Student: The target is a glutathione S-transferase from the Terrabacteria group: MTDHIVHLTERSLWEEARARGTYEISTRGRTLQEEGFIHCSTRAQLPGTAARFFAGLDDLVVLVIDPDRLGVPLKWEAPKPGAEEFPHIYGPLAVDAVVEVEEWGVTPR

The starting minibinder is: QEPIFKFRLYVYDKNKIELDEIEFEGTFSEARKTALALKKKYGKDATVYAEYDLAGGWLPMNLKLLR

Predicted complex (target, then binder):
């Protein structure tokens, strides 16, 4: 059983990616090209990410990602030894790897 | 022209012991140059890690050349 990872983003950015076929935003205000990977989280890590980097933004969605569908490397990395590891996707996220989209702060049905 | 960020750079040896830590403001280009200088200073067995400040939170910087 593969545990899914999540990515918090603005709804408009996800909708643009769906039309294009790939999602290439790393985090708020930073592209995949600028960062070199897409910042992701576990579900448990998501509230901290939202508070730190997405405060004051509305209309956020959670992309639920199946790592088995990626086609590019997934690496669990900490910013330094001893720090908490986060999942990083090293390449474009194919929209087909996103198996569910949830509203942030609202339980989807 | 390049955006300015605050950076933290860390140097660890092969046994995960911290050897050095510095903080400065600059561009990503300057941070990469500084990371390369630290790598040269501490030698082939050292690993340099970097973070930058984005909107009050620290994010890891990708230093592909220094892995």
């Amino acid at each position: 059983m593969t545990d899914h990872i999540v990515h918090l983003t603005e709804r408009s950015l996800w909708e643009e990616a769906r039309a294009r076929g790939t999602y290439e935003i790393s985090t708020r205000g930073r592209t995949l090209q600028e960062e070199g990977f897409i910042h992701c989280s576990t579900r448990a890590q998501l509230p901290g990410t939202a508070a730190r980097f997405f405060a004051g933004l509305d209309d956020l969605v959670v992309l639920v990602i199946d790592p088995d569908r990626l086609g590019v490397p997934l690496k669990w990395e900490a910013p330094k030894p001893g720090a908490e590891e986060f999942p990083h996707i090293y390449g474009p996220l194919a929209v087909d790897a996103v198996v569910e989209v949830e509203e942030w702060g609202v339980t989807p049905r | 022209q390049e955006p300015i960020f605050k950076f933290r750079l860390y140097v660890y040896d092969k046994n995960k012991i911290e050897l050095d830590e510095i903080e400065f403001e600059g561009t990503f280009s300057e941070a990469r140059k500084t990371a390369l200088a630290l790598k040269k200073k501490y030698g082939k067995d050292a690993t340099v890690y970097a973070e930058y400040d984005l909107a009050g939170g620290w994010l890891p910087m990708n230093l592909k050349l220094l892995r």

Where do they meet?

Tutor: Mostly along target loops. Binder Tyr10, Tyr12, Lys16, Tyr49 and Glu51 gather around the target's Pro79, Lys80 and Pro81. Binder Leu59, Pro60 and Asn62 cover target Phe37, His39 and Phe53. Binder Tyr52 hydrogen-bonds to target Glu35, and binder Phe28 rests against target Arg30. All structures and binding effects here are computed, not measured. Each variant is compared with the best design so far, the template.

Student: Should I prioritize p.Gly56Asn when choosing which binders to make?

Tutor: Yes, predicted binding rises. The binder's loop glycine has no lasting target contact, whereas Asn56 lies against target Arg52 and forms a backbone-to-backbone hydrogen bond with it. Binder Leu54 also gains contact with target Phe53. Glycine could make that bond too, so asparagine may help by favoring a suitable loop shape. This becomes the template.

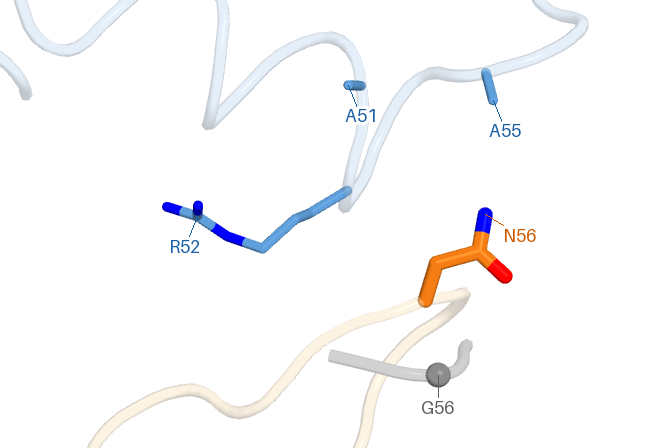
The p.Gly56Asn change beside target Ala51, Arg52 and Ala55, with the old residue gray, the new orange and the target blue. Throughout, dashed lines are the polar contacts of just the one model drawn; the discussion ignores those that don't recur across predictions.

Student: Is p.Ala55Gly + p.Leu63Pro enhancing, neutral or detrimental for affinity?

Tutor: Detrimental, by prediction, so the template stays. In the binder's loops, Pro63 reaches target Glu77, which leucine does not, but Gly55 loses alanine's contact with target Phe53. The backbone bond from binder Asn56 to target Arg52 also disappears. The losses may outweigh the gain, though this pair alone cannot separate the changes.

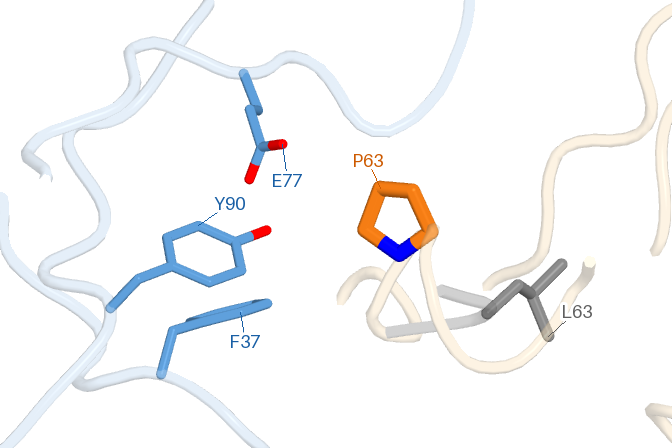
The p.Leu63Pro change with target Phe37, Glu77 and Tyr90.

Student: Is p.Tyr52His + p.Asn62Phe likely to help or hurt the interaction?

Tutor: It is predicted to hurt. In the template, the binder's strand residue Tyr52 hydrogen-bonds to target Glu35, and its loop residue Asn62 lies against target Phe37. The variant cannot be placed reliably on the target, so its contacts are unknown and neither change can be singled out.

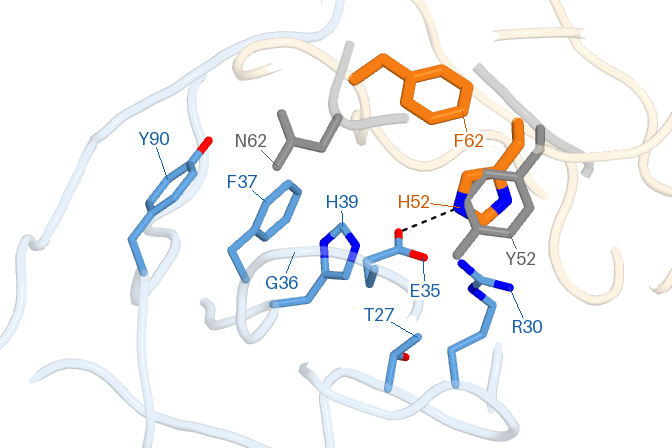
The p.Tyr52His + p.Asn62Phe changes near target Arg30, Glu35, Phe37 and His39.

Student: If p.Pro60Met goes in, is the complex more or less stable?

Tutor: More stable, in the model. Pro60, on the binder's fourth strand, touches target His39 and Pro79. Methionine gives up His39 but keeps Pro79 and adds target Phe37, Glu77 and His88. Its long, flexible, nonpolar side chain probably fills space that proline cannot reach. Met60 joins Asn56 in the template.

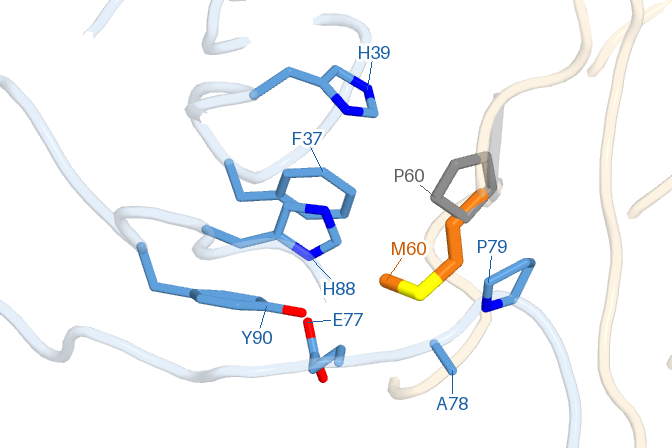
The p.Pro60Met change among target Phe37, His39, Glu77, Pro79 and His88.

Student: Does p.Glu51Tyr deserve priority?

Tutor: No, predicted binding falls sharply. Glu51, on the binder's third strand, sits against target Pro79, and with tyrosine no dependable arrangement emerges. A rigid ring may fit poorly there, but there are no new contacts to confirm that.

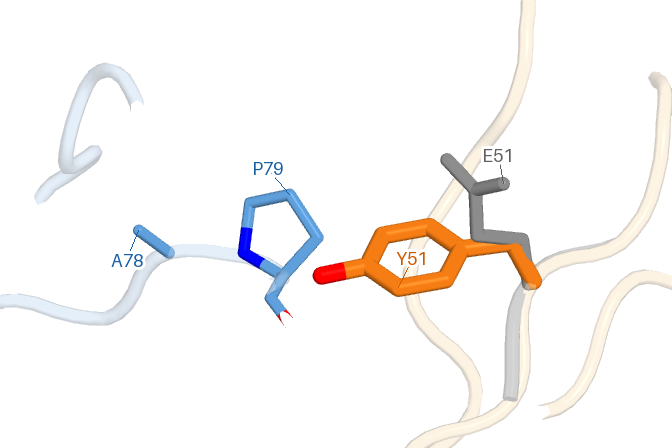
The p.Glu51Tyr change beside target Ala78 and Pro79.

Student: How would you classify the effect of p.Tyr49Arg on affinity?

Tutor: Strongly detrimental, as computed. Tyr49, on that same binder strand, spans target Pro79, Lys80 and Pro81. Arginine retains only Pro79, and a new contact between binder Tyr12 and target Lys80 does not compensate. Aromatic rings stack well against prolines, so losing that face probably matters, as may placing a positive charge near a lysine.

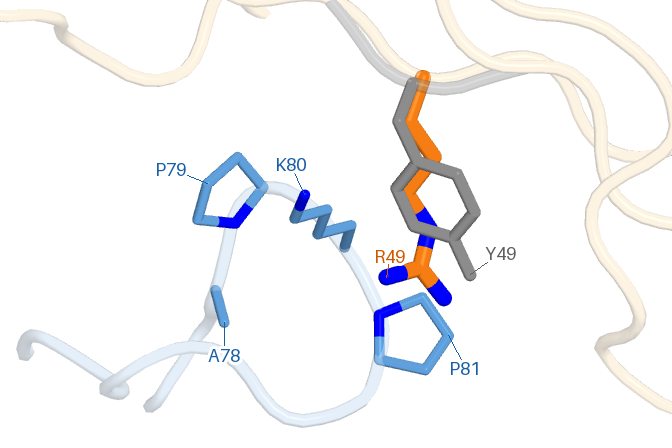
The p.Tyr49Arg change with target Pro79, Lys80 and Pro81.

Student: Would p.Met60Ala help or hurt the interaction?

Tutor: It is expected to hurt. Binder Ala60 still touches target Pro79 but loses Phe37, Glu77 and His88. That supports the idea that methionine's reach is useful.

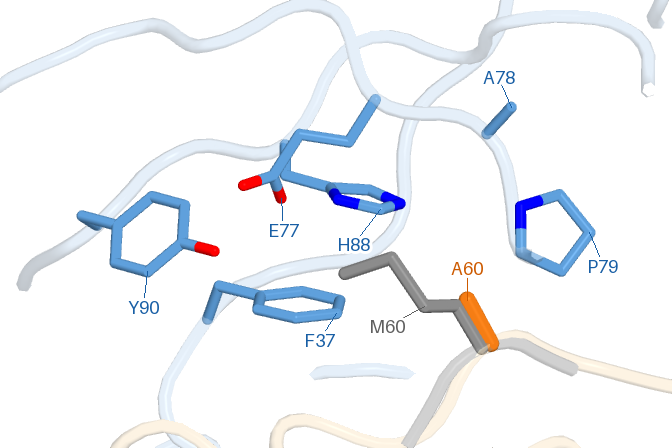
The p.Met60Ala change among target Phe37, Glu77, Pro79 and His88.

Student: With p.Trp58Val, is the complex more or less stable?

Tutor: Much less stable, by prediction. Trp58, on the binder's fourth strand, only grazes target Phe53, yet the valine variant has no trustworthy placement. So light a contact does not explain the loss; the large ring may instead support the binder's own structure.

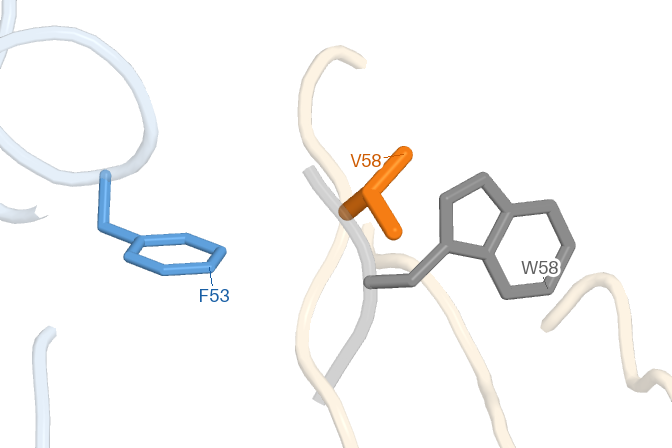
The p.Trp58Val change, laid onto the template's pose, beside target Phe53.

Student: Should p.Tyr12Trp be high on my list to make?

Tutor: No, modelled binding falls. At this position on the binder's first strand, either ring contacts target Pro81. The larger one gains no new partner, and the contacts do not show why it does worse.

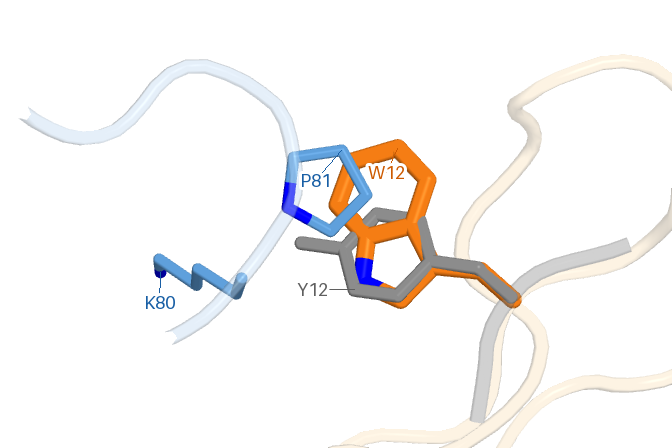
The p.Tyr12Trp change beside target Lys80 and Pro81.

Student: Does p.Tyr52Lys + p.Asn56Leu count as enhancing, neutral or detrimental?

Tutor: Highly detrimental to predicted affinity. It replaces the binder residues that hydrogen-bond to target Glu35 and to the backbone of target Arg52. How the variant sits is uncertain, so either change or both could be responsible.

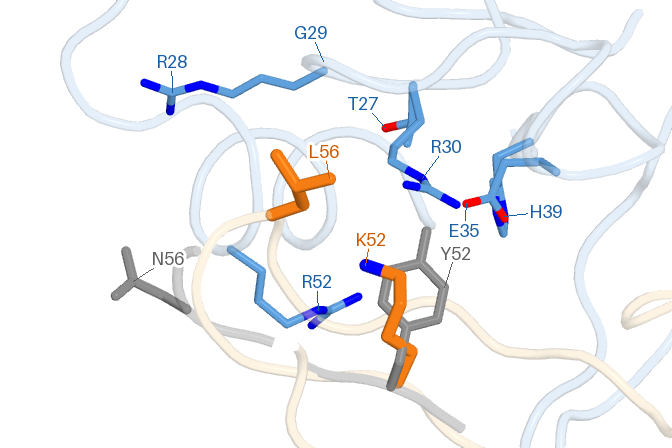
The p.Tyr52Lys + p.Asn56Leu changes, laid onto the template's pose, near target Arg30, Glu35 and Arg52.

Student: What is p.Gly57Lys likely to do to the interaction?

Tutor: Hurt it badly, according to the model. Gly57, on the binder's fourth strand, brushes target Arg52 and Phe53, while lysine brushes target Thr49 and Phe86. Binder Asn56 loses its backbone bond, and binder Phe5 and Lys16 lose target Arg30 and Pro81, respectively. Binder Arg32 also comes near the like-charged target Arg30. Such scattered effects suggest that making room for lysine shifts the whole binder.

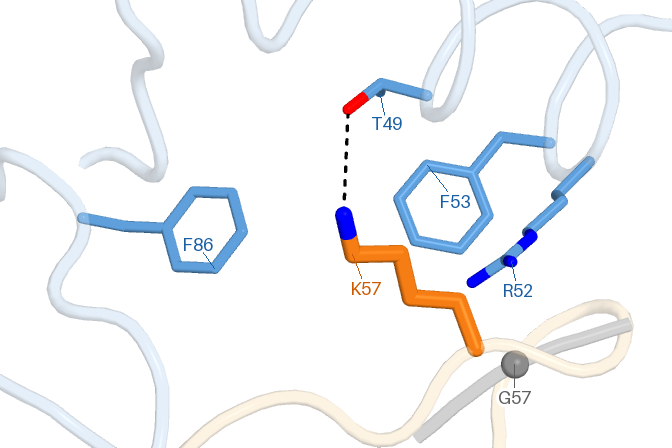
The p.Gly57Lys change with target Thr49, Arg52, Phe53 and Phe86.

Student: Does p.Met60Asn make the complex more or less stable?

Tutor: Far less stable, as computed. Binder Asn60 keeps target Pro79 and His88 but loses Phe37 and Glu77, while binder Tyr12 gains target Lys80. Alanine touches less yet costs less, so reach cannot be everything. Partly burying a polar amide without a hydrogen-bond partner probably adds a penalty.

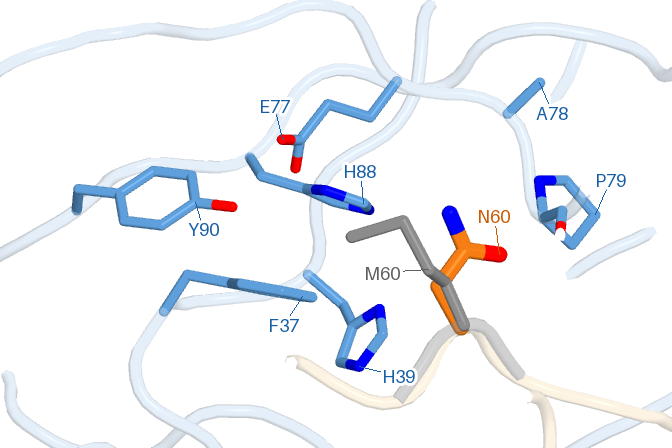
The p.Met60Asn change among target Phe37, Glu77, Pro79 and His88.

Student: Should I prioritize p.Tyr52Arg?

Tutor: No, expected binding drops steeply. Binder Arg52 replaces tyrosine's hydrogen bond and snug fit against target Glu35 with a salt bridge, but also lies close to target Arg30. Repulsion there, along with loss of the ring, may outweigh the attraction. A salt bridge has to be judged together with its neighbors.

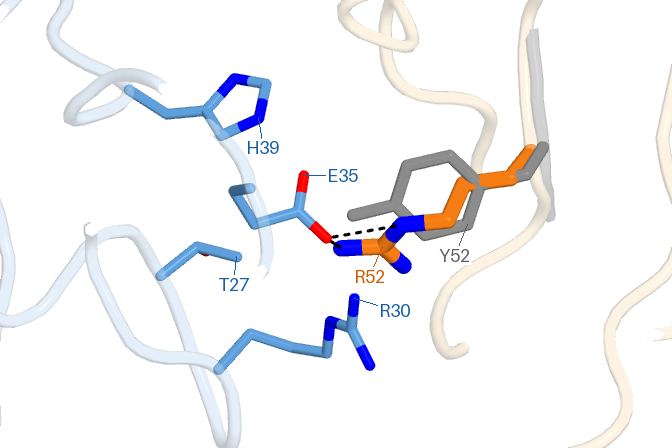
The p.Tyr52Arg change near target Thr27, Arg30, Glu35 and His39.

Student: How do you classify p.Asn56Thr + p.Lys64Arg?

Tutor: Strongly detrimental to modelled affinity. Binder loop position 64 looks improved, trading a like-charged neighbor, target Lys75, for a salt bridge with target Glu77 and a hydrogen bond to target Tyr90. However, binder Thr56 loses both the contact and the backbone bond with target Arg52, and binder Phe5 leaves target Arg30. Branched threonine may distort the loop, but neither change is tried alone.

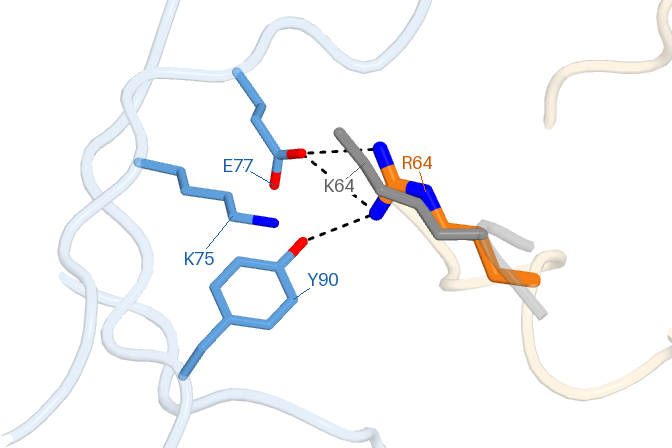
The p.Lys64Arg change with target Lys75, Glu77 and Tyr90.

Student: Is p.Gly57Glu + p.Met60Ile likely to help or hurt?

Tutor: It is predicted to hurt greatly. The binder's Gly57 lies lightly against target Arg52 and Phe53, and its Met60 reaches toward target Phe37 and His88, but the variant has no reliable bound structure to compare. Crowding at 57 and a poorer shape at 60 are both plausible.

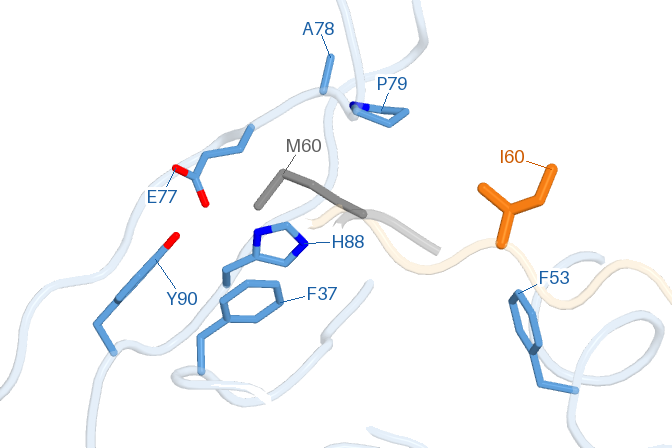
The p.Met60Ile change, laid onto the template's pose, among target Phe37, Glu77, Pro79 and His88.

Student: If p.Ala50Gly + p.Leu63Pro goes in, is the complex more or less stable?

Tutor: More stable, by prediction. Binder strand position 50 only skims target Pro79 either way, while binder Pro63 lightly meets target Glu77 and Tyr90, where leucine has no steady contact. Elsewhere, binder Tyr52 gains a hydrogen bond to target Arg30, and binder Asn62 gains one to the backbone of target Glu35, although binder Phe5 loses Arg30. The pair may let the binder settle differently, and both changes enter the template.

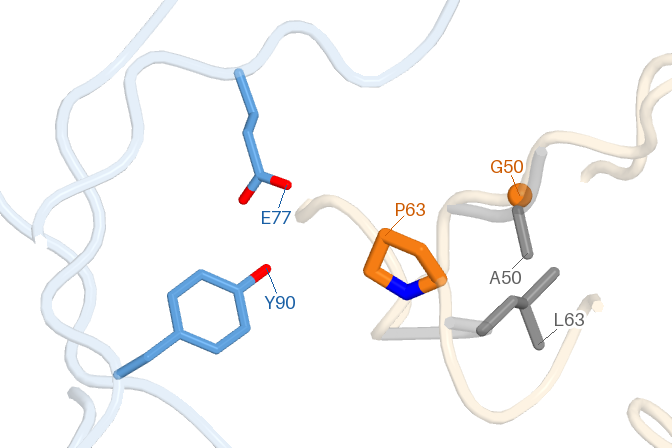
The p.Ala50Gly + p.Leu63Pro changes with target Glu77 and Tyr90.

Student: On that template, is p.Ala55Gly worth prioritizing?

Tutor: No, computed binding falls. Without its methyl group, binder position 55 loses target Phe53. Binder Leu54 moves from target Phe53 to Arg30, and binder Asn56 loses its backbone bond. Alanine probably steadies this loop, which suggests that the same change also accounts for the earlier loss when paired with p.Leu63Pro.

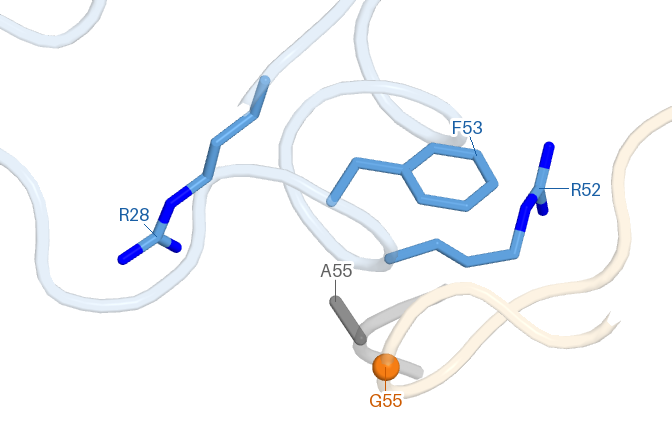
The p.Ala55Gly change near target Arg28, Arg52 and Phe53.

Student: Is p.Glu51Phe enhancing, neutral or detrimental?

Tutor: Detrimental, in the prediction. Binder Phe51 keeps glutamate's contact with target Pro79 and adds Lys80, so the contacts alone do not explain it. Since tyrosine also fares poorly, the position may disfavor rings or benefit from a negative charge near that lysine.

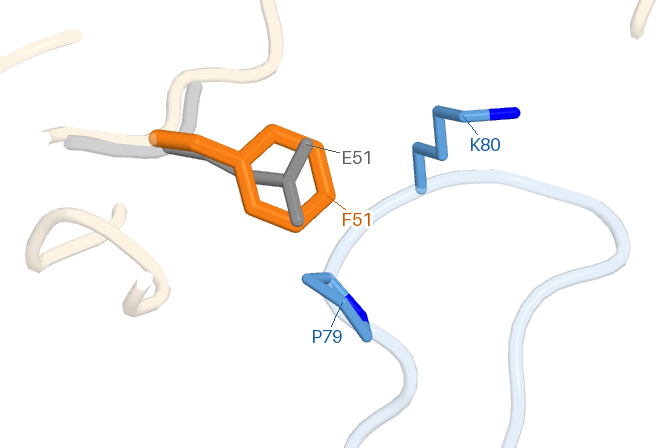
The p.Glu51Phe change beside target Pro79 and Lys80.

Student: Which design comes out best overall?

Tutor: The one carrying p.Ala50Gly + p.Gly56Asn + p.Pro60Met + p.Leu63Pro. It is predicted to bind far better than the start, with a confidently modelled interface. Its sequence is: QEPIFKFRLYVYDKNKIELDEIEFEGTFSEARKTALALKKKYGKDATVYGEYDLANGWLMMNPKLLR

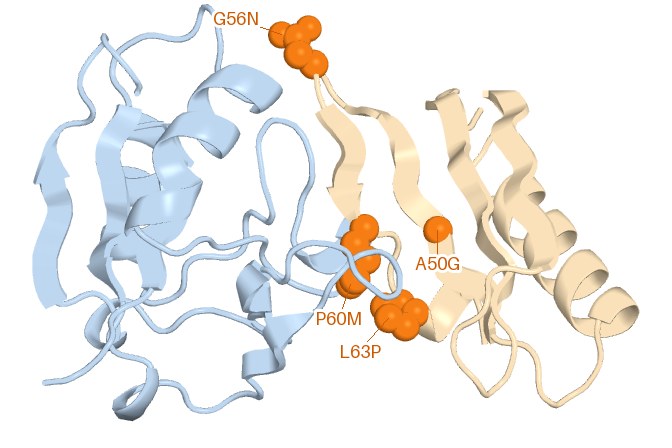
The final complex, with the target pale blue, the binder pale orange and side chains differing from the start as orange spheres.

Student: So what does this target want from a binder?

Tutor: The predictions favor tyrosines at binder positions 12 and 49, together with Glu51, around the target's Pro79 to Pro81 loop. At binder position 60 they favor a long, flexible, nonpolar methionine reaching target Phe37, Glu77, Pro79 and His88. At binder position 52, neutral tyrosine can hydrogen-bond to both target Arg30 and Glu35. Facing target Arg52 and Phe53, they favor the binder's Ala55 for its methyl contact, Asn56 for its backbone bond, tiny Gly57 and bulky Trp58. Binder Gly50 and Pro63 are supported as a pair.

Within the binder, the predictions disfavor arginine at 49 or 52, aromatic rings at 51, tryptophan at 12, glycine at 55, lysine at 57, valine at 58, and short or polar side chains at 60. They also disfavor gaining a salt bridge while giving up the existing hydrogen bonds and close fit.